# Reading a Predicted Antibody Interface on a BolA Family Regulator

Let's begin with the surface the antibody covers. The target is a BolA family transcriptional regulator from Pseudomonadota, and the covered patch mixes greasy side chains with many basic ones. A helical stretch, a strand and a few loops contribute to it. Our binder is an antibody Fv, with one heavy and one light variable domain. Every structure here is a computer model, and whether each change helps or hurts binding is likewise a computed prediction that no experiment has confirmed.

The target sequence: MEPSSRQDRITARLEQTFSPTTLTVRDVSAQHYGHAGWREGGETHFEVEILADELTALGRVDAHRRINDALADELEAGLHALQIKVLR

The starting antibody, heavy then light: VH: QVQLPESGPRLVKPSETLSLTCSVSGEFIFGRGYYWTWIRQHPGKGLEWIGNIINSEFPNYSPSLKTRLTISIDTSKNQFYLRLNSATAADTAVYYCARQLNPAYFSPDGQDETAVWGQGTTVTVSS VL: DIVMTQSPLSLPVTPGEPASISCRSSQSGDEFFFYEYLDWYLQKPGQSPQLLIYLADVRASGVPDRFSGSGSGTYFTLKISRVEAEDVGVYYCMQDTIFGRTFGQGTKVEIK

Here is the predicted structure of the unmutated complex.
Amino acid sequence: MEPSSRQDRITARLEQTFSPTTLTVRDVSAQHYGHAGWREGGETHFEVEILADELTALGRVDAHRRINDALADELEAGLHALQIKVLR
Amino acid sequence: QVQLPESGPRLVKPSETLSLTCSVSGEFIFGRGYYWTWIRQHPGKGLEWIGNIINSEFPNYSPSLKTRLTISIDTSKNQFYLRLNSATAADTAVYYCARQLNPAYFSPDGQDETAVWGQGTTVTVSS
Amino acid sequence: DIVMTQSPLSLPVTPGEPASISCRSSQSGDEFFFYEYLDWYLQKPGQSPQLLIYLADVRASGVPDRFSGSGSGTYFTLKISRVEAEDVGVYYCMQDTIFGRTFGQGTKVEIK
């Protein structure tokens, strides 16, 4: 059994936490570090686009805090750049 | 109150390395909530982002400067640094260090979202 | 390479009147990730820049509510509902991406 990718873990965590109508998780690390594969070591830069009712009800800072809290384990484990768009 | 005084030589000869230090007080720089940033302003011109660093591992550099540029951090001294190799007259500017928001690590209370800038130091590159 | 274009570059104002500054990003194709990470700064004469607005429309701590930001896609606006004499200086937008930051050219606001 191969380890899950950070992209898969972020996707699963955000789906579990927010039940989003729309979720896009993009690993953009390759633009800085070469190709990111299925292994965790190269997965440091991500973009997230998310539509979820509870996030839409929040101001932008609070929505970012909720997403950061949901991804706390990844942020501690090596997710170094995260850019978020909360759809409305 | 967080302060970020810049220090270093104010006159640099062409082809030498421009080196500046930002000394951070009022906060520890080893946290992940901020980018520690260098910005410059040429005489009579606007602001130019040079680069930043979050902790000791992840500098980001302006594409136009990245071949000459090193940004580093020393958490034990609570300082971060700018080195710009092969200086030319075009590098003459006021240099600022700044603390800028890292959206991946918004603070719990949001009060630290205000960016903090140093006072600026003028560096002249000439013979 | 992202270019941030501000308009106008010079804005003479009368105290008490509104003012508006725009900022347009040259970013295309992937614009859905950039609109939230737009800052506005003011550099008063002889001072370091100070943050006014972040995340396109969130006022920084201590910034008066006469300042407001808005925008979507590649077009953003800073408004001052009633200009005061202390508001003179150069206003900059800055777009933040995870690959770097880019300032606009600046808008000089001055009393006419």

Numbering simply runs along each chain as shown. Binder residues are called heavy or light; the others belong to the target.

On the target, R60, V61, H64, R65 and N68 lie in helix, while A81 to K85 form a strand. In the starting model, heavy CDR-H3 runs along the helical residues, and light F33 and Y37 reach the strand. Light D57 pairs with target R60, acid against base. This antibody is our first template.

## Heavy CDR-H3 and the light loops beside it

The first mutant carries three substitutions: heavy Y to Q at position 105, heavy S to R at 107, and light F to P at 32. Y105 packs on target L75, S107 makes a backbone hydrogen bond to R65, and F32 packs on K85. The mutant is predicted to bind more tightly, and becomes the template. Q105 only grazes N68 and L75, R107 keeps the backbone bond, and P32 moves to R26. Light F34 now packs on V48, E49 and K85. The three changes came together, so none earns the credit alone, though the aromatic ring at 105 is evidently dispensable in this combination.

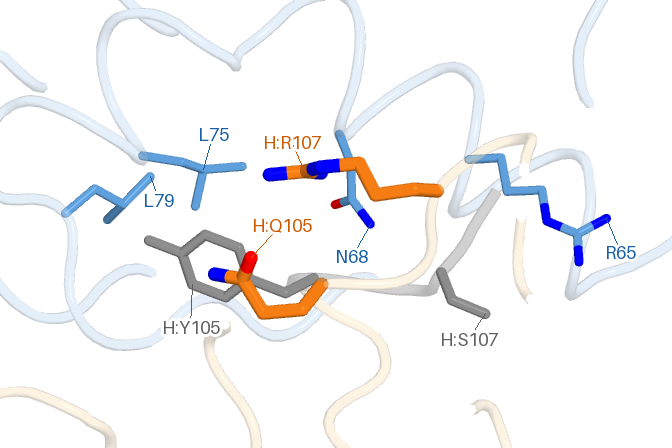
Heavy Y105Q and S107R near target R65, N68, L75 and L79, with old side chains gray, new ones orange and target residues blue. The close-ups each come from a single predicted structure, whose polar contacts are dashed; the text counts only contacts that most of the models share.

Next, heavy F to D at position 106 joins light D to A at 57. F106 packs on target H64 and its backbone bonds to N68; D57 holds a salt bridge with R60. In the prediction, this mutant comes out far behind, and the template stands. The model places neither new residue reliably, so there are no new contacts to read. One substitution swaps an aromatic for an acid and the other deletes a charge that R60 was using; either could plausibly hurt.

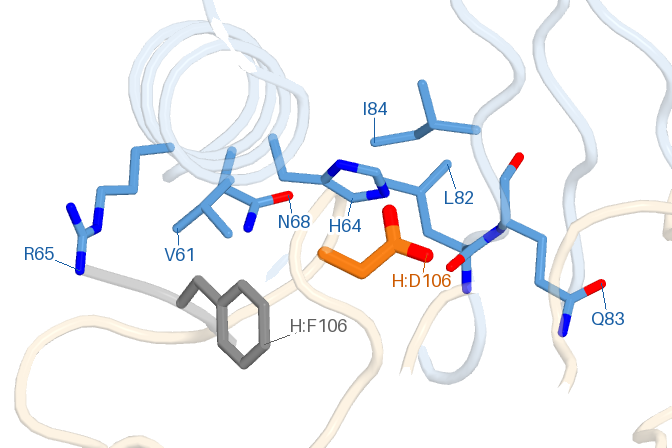
Heavy F106D, laid onto the earlier design's pose, near target V61, H64, R65, N68, L82, Q83 and I84.

## Heavy position 58 and light CDR-L3

Now heavy F to Y at 58, with heavy R to Y at 107. F58 packs on target G37, R39 and H80, and R107 offers its backbone bond to R65. The pair is predicted to bind more weakly than the template, which we keep. Y58 still packs on R39 and H80, but Y107 packs on V61 and the bond to R65 is gone. Losing that bond may be part of the cost, though two substitutions are in play.

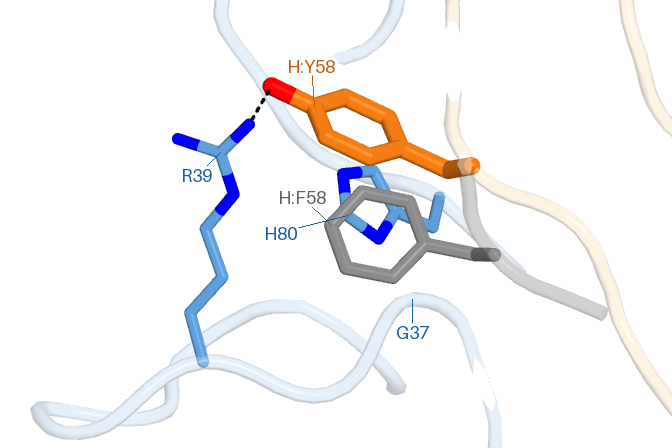
Heavy F58Y near target G37, R39 and H80.

Over to the light chain: T to L at 97 and I to A at 98. T97 scarcely meets target Q83, whereas I98 packs on V28, H45, A81 and Q83 and makes a backbone bond to Q83. Much weaker binding is predicted, so the template is unchanged. L97 does pack on Q83, but A98 merely skims A81 and Q83, and several CDR-H3 backbone bonds disappear. Alanine is probably too small to fill isoleucine's place, although the two effects are not separated.

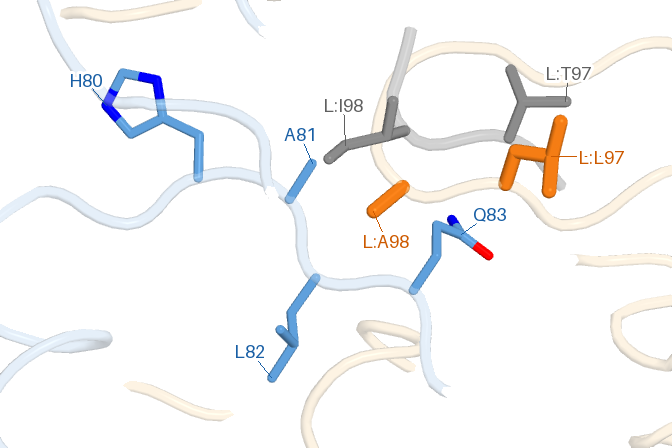
Light T97L and I98A, with the old binder laid onto the new pose, near target H80, A81, L82 and Q83.

What does heavy F to Y at 58 do by itself? The old ring touches target G37, R39 and H80, as before. Alone, it leaves predicted binding about level with the template, which stays in place. Y58 keeps its packing on H80, and both residues are aromatic, which likely explains the tie. It also suggests that the earlier loss in the pair came mainly with Y107.

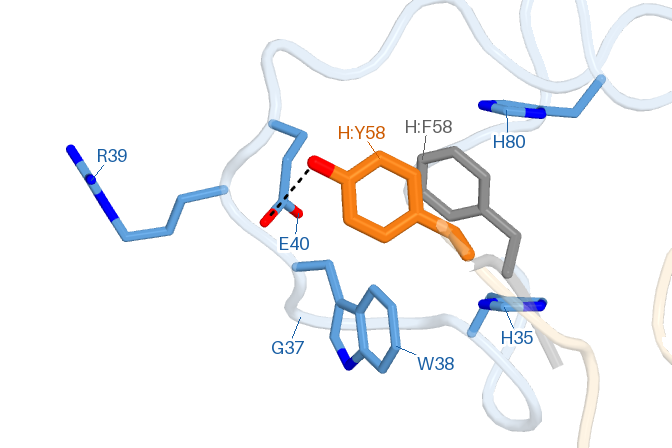
Heavy F58Y near target H35, G37, W38, R39, E40 and H80.

The same F to Y at heavy 58 returns with light F to D at 34 and light I to V at 98. F34 packs across target E47, V48, Q83, I84 and K85, and I98 has the contacts we just saw. This mutant is predicted to bind far more weakly; the template holds. No new contact is modelled with confidence. Since Y58 alone is neutral, suspicion falls on the light-chain changes, and an acid replacing a ring beside E47 and E49 is a reasonable suspect.

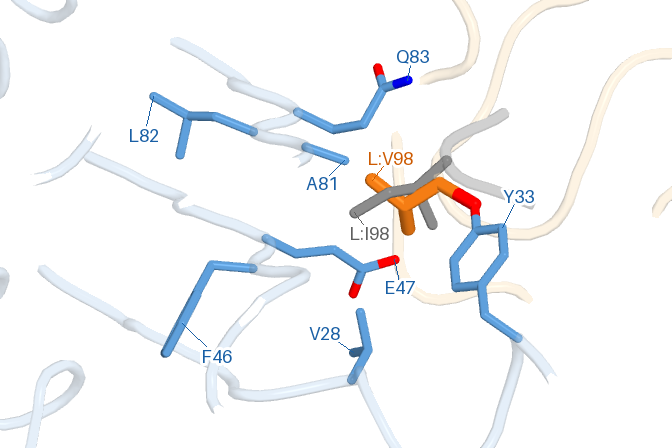
Light I98V near target V28, Y33, F46, E47, A81, L82 and Q83.

## Heavy position 104 and the light loops

Heavy F to Y at 58 appears again, now with heavy A to N at 104. A104 packs on target L82 and makes a backbone bond to N68. The mutant comes out ahead in the prediction, and both substitutions enter the template. N104 keeps those contacts, and its side chain adds a hydrogen bond to the backbone of L82; Y58 gains one to R39. Because Y58 alone changed little, the gain probably rests on N104, whose polar side chain can make a bond alanine cannot.

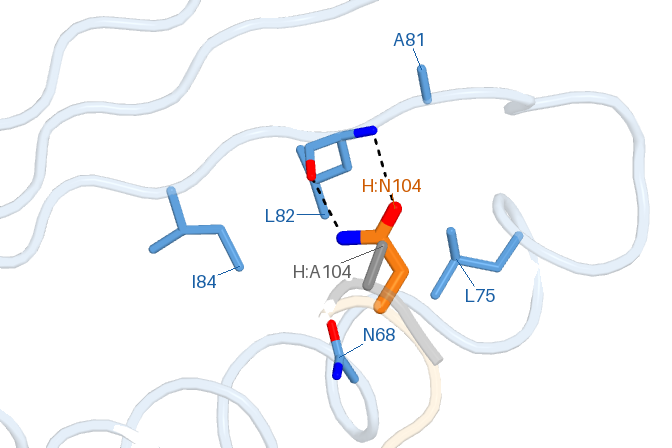
Heavy A104N near target N68, L75, A81, L82 and I84.

Position 104 again: heavy N to P, with light F to I at 34. N104 has its bonds to target N68 and L82, and F34 packs along the strand. Weaker binding is predicted, and the template remains. The pose shifts, P104 just brushes H64 and N68, and I34 finds no lasting partner. Proline has no side-chain polar group to replace asparagine's bond, but the I34 change may matter as much.

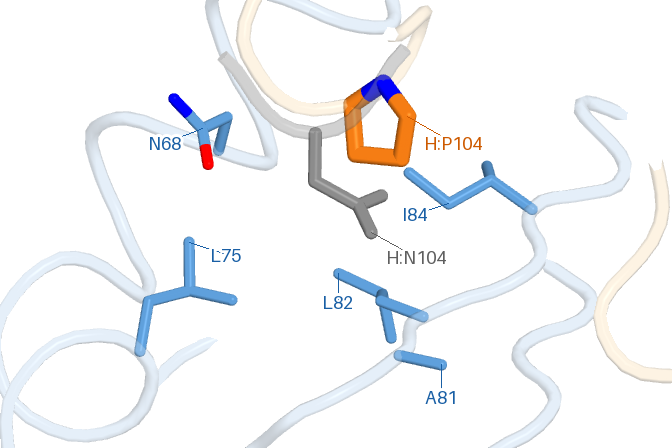
Heavy N104P near target N68, L75, A81, L82 and I84.

A single substitution follows: light A to L at 56. A56 has no steady contact with the target. With leucine there, the antibody is predicted to bind more tightly, so L56 joins the template. L56 itself only skims R60, but neighboring light E36 now forms salt bridges with R60 and K85. Those paired charges are the likelier source of the gain, though the contacts don't show how L56 brings them about.

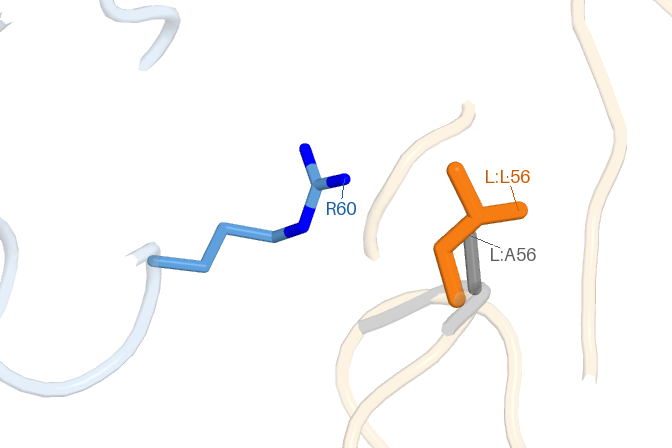
Light A56L near target R60.

## Heavy CDR-H3 and light CDR-L3

Three substitutions now: heavy F to L at 106, heavy G to K at 110, and light T to A at 97. F106 packs on target V61 and H64, G110 grazes R65, and T97 touches nothing steadily. The mutant falls behind the template in predicted binding and is set aside. L106 packs on R65 instead, K110 adds a backbone bond to R65, and light Y37 loses its hydrogen bond to H64. Losing the aromatic at 106 may matter, but three changes are mixed.

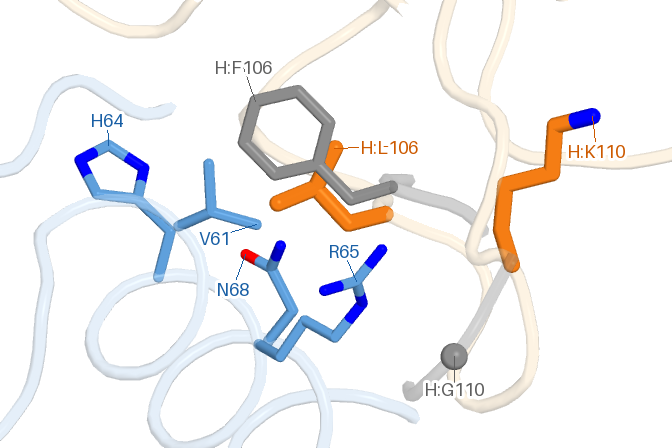
Heavy F106L and G110K near target V61, H64, R65 and N68.

Light T to A at 97 comes back with heavy G to T at 31 and heavy Q to R at 100. None of the three old residues has a steady target contact. Even so, predicted binding drops a long way, and we keep the template. The new heavy residues touch nothing either, but the pose shifts, and CDR-H3 loses backbone bonds to N68 and R65. The contacts don't say which substitution sets this off.

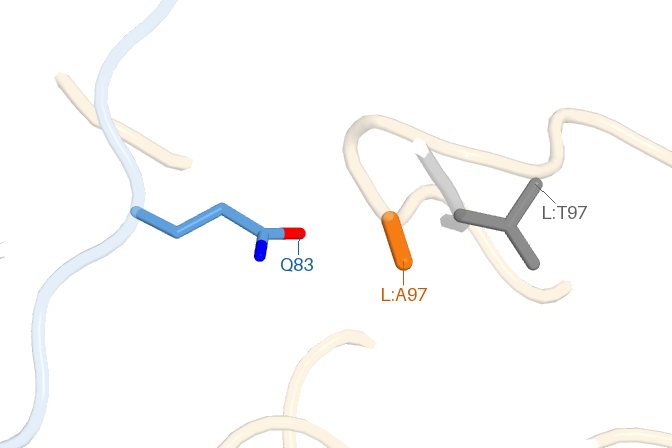
Light T97A near target Q83.

Here heavy F to L at 106 stands alone, replacing the ring that packs on target V61 and H64. It is predicted to bind more weakly, leaving the template as it was. L106 turns to R65. With nothing else changed, the loss belongs to this substitution, and leucine's smaller, non-aromatic side chain is the likely reason.

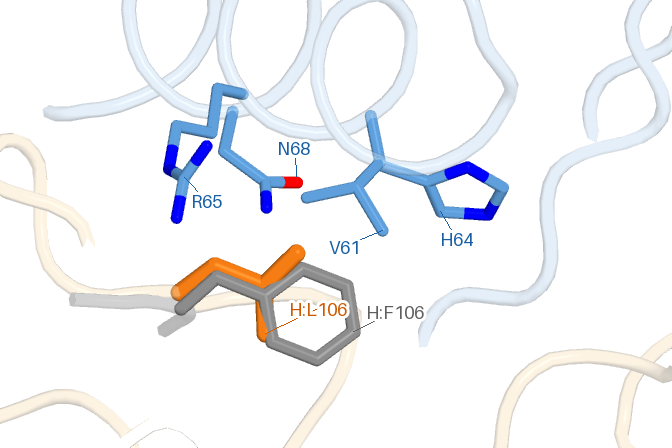
Heavy F106L near target V61, H64, R65 and N68.

The next mutant combines heavy T to G at 114, light D to S at 96 and light T to A at 97. Only D96 comes near the target, grazing Q83. The prediction puts it well behind the template, which is retained. S96 and G114 touch nothing, A97 grazes Q83, and light E36 loses its salt bridge with K85. Removing the acid at 96 could contribute, but the direct contacts explain little of so large a drop.

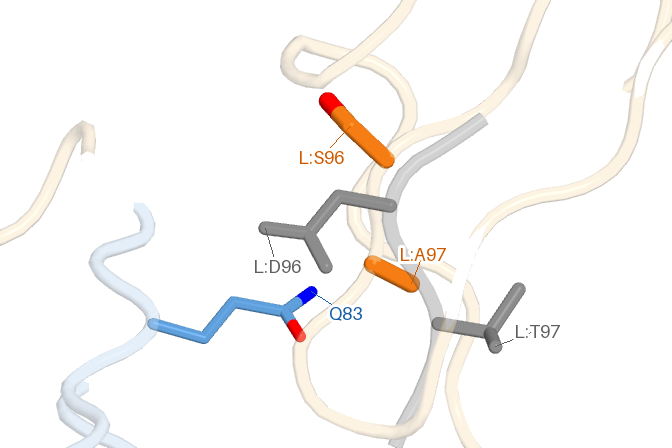
Light D96S and T97A near target Q83.

## The second loops and their neighbors

Heavy E to R at 57, heavy N to Y at 104 and light Y to S at 54 arrive together. E57 is free of the target, N104 holds N68 and L82, and Y54 packs on V61. Far weaker binding is predicted, and the template stays. The pose shifts: Y104 bonds to R60 and packs on V61 and H64, where F106 used to sit, while S54 touches nothing. Tyrosine's bulk may be crowding out F106, with the other two changes unresolved.

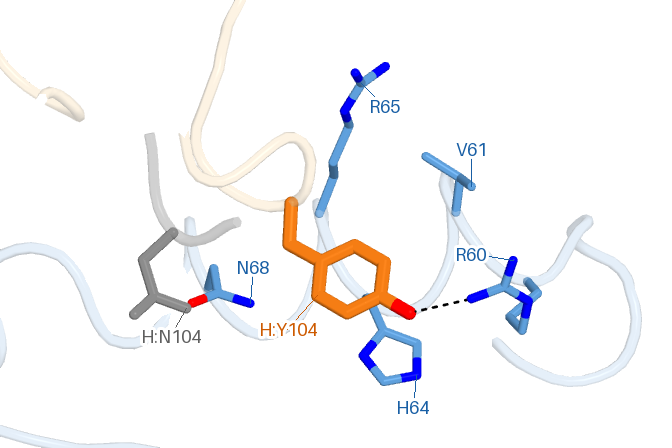
Heavy N104Y, with the old binder laid onto the new pose, near target R60, V61, H64, R65 and N68.

Then heavy P to F at 59, light L to H at 55 and light L to Q at 56. P59 packs on target A36; L55 packs on R60, V61 and H64 and makes a backbone bond to R60; L56 skims R60. This one, too, is predicted to bind much more weakly, so the template is kept. None of the new residues is placed with confidence. Trading two greasy leucines for polar residues probably suits V61 poorly, but F59 cannot be cleared.

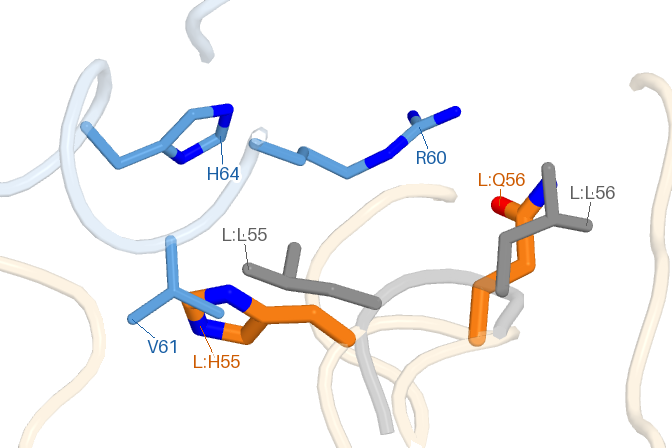
Light L55H and L56Q near target R60, V61 and H64.

Finally, heavy Y to N at 58 meets light E to A at 36. Y58 packs on target H80, and E36 bridges R60 and K85. The mutant lands far behind in predicted binding, and the template survives. N58 grazes W38 and R39, and A36 barely reaches R60. Light E31 does pick up K85, evidently without making up the difference. Losing E36's negative charge beside two basic residues is a likely cost, as is losing the ring at 58.

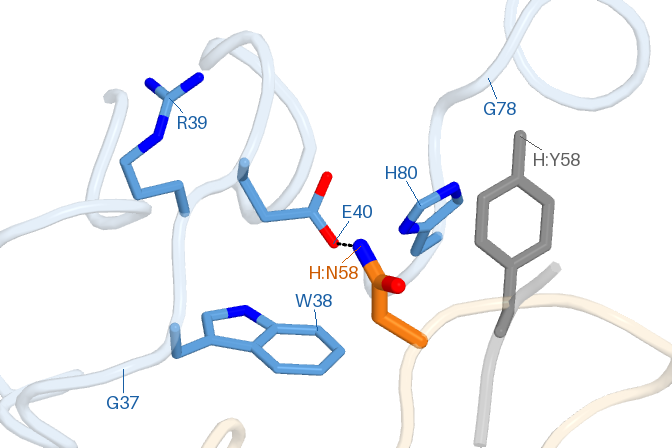
Heavy Y58N near target G37, W38, R39, E40, G78 and H80.

The template left standing is the best design overall, predicted to bind far more tightly than the starting antibody. It carries Q105, R107, Y58 and N104 in the heavy chain, and P32 and L56 in the light.

The final antibody, heavy then light: VH: QVQLPESGPRLVKPSETLSLTCSVSGEFIFGRGYYWTWIRQHPGKGLEWIGNIINSEYPNYSPSLKTRLTISIDTSKNQFYLRLNSATAADTAVYYCARQLNPNQFRPDGQDETAVWGQGTTVTVSS VL: DIVMTQSPLSLPVTPGEPASISCRSSQSGDEPFFYEYLDWYLQKPGQSPQLLIYLLDVRASGVPDRFSGSGSGTYFTLKISRVEAEDVGVYYCMQDTIFGRTFGQGTKVEIK

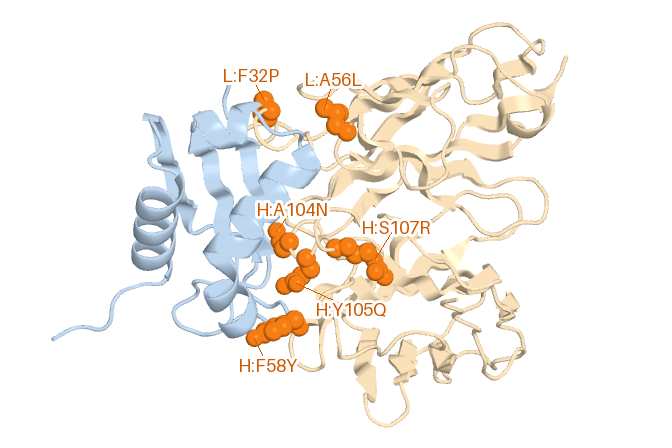
The whole final complex, with the target pale blue, the binder pale orange and side chains that differ from the start shown as orange spheres.

## What this target wants from a binder

The predictions favor an aromatic at heavy 106, against V61 and H64; leucine alone weakens the modelled binding, and aspartate fails in company. Heavy 104 favors asparagine, which reaches the backbone of L82, while proline and tyrosine appear only in weaker combinations. Heavy 58 accepts phenylalanine or tyrosine about equally; asparagine looks poor, with E36A as a confounder. At heavy 107, serine and arginine both keep the backbone bond to R65, and tyrosine seems to lose it.

On the light chain, the basic pair R60 and K85 favors acids: keep E36 and D57, though each was removed only alongside another change. Leucine at 56 helps on its own. Phenylalanine at 34, leucine at 55 and isoleucine at 98 look worth keeping, on evidence from combinations only.

What to avoid, as far as the predictions go, is shrinking or charging the side chains that pack on the target, and stripping acids that face its basic residues. Be careful, too, with residues that touch nothing: changing several at once can still shift the whole pose.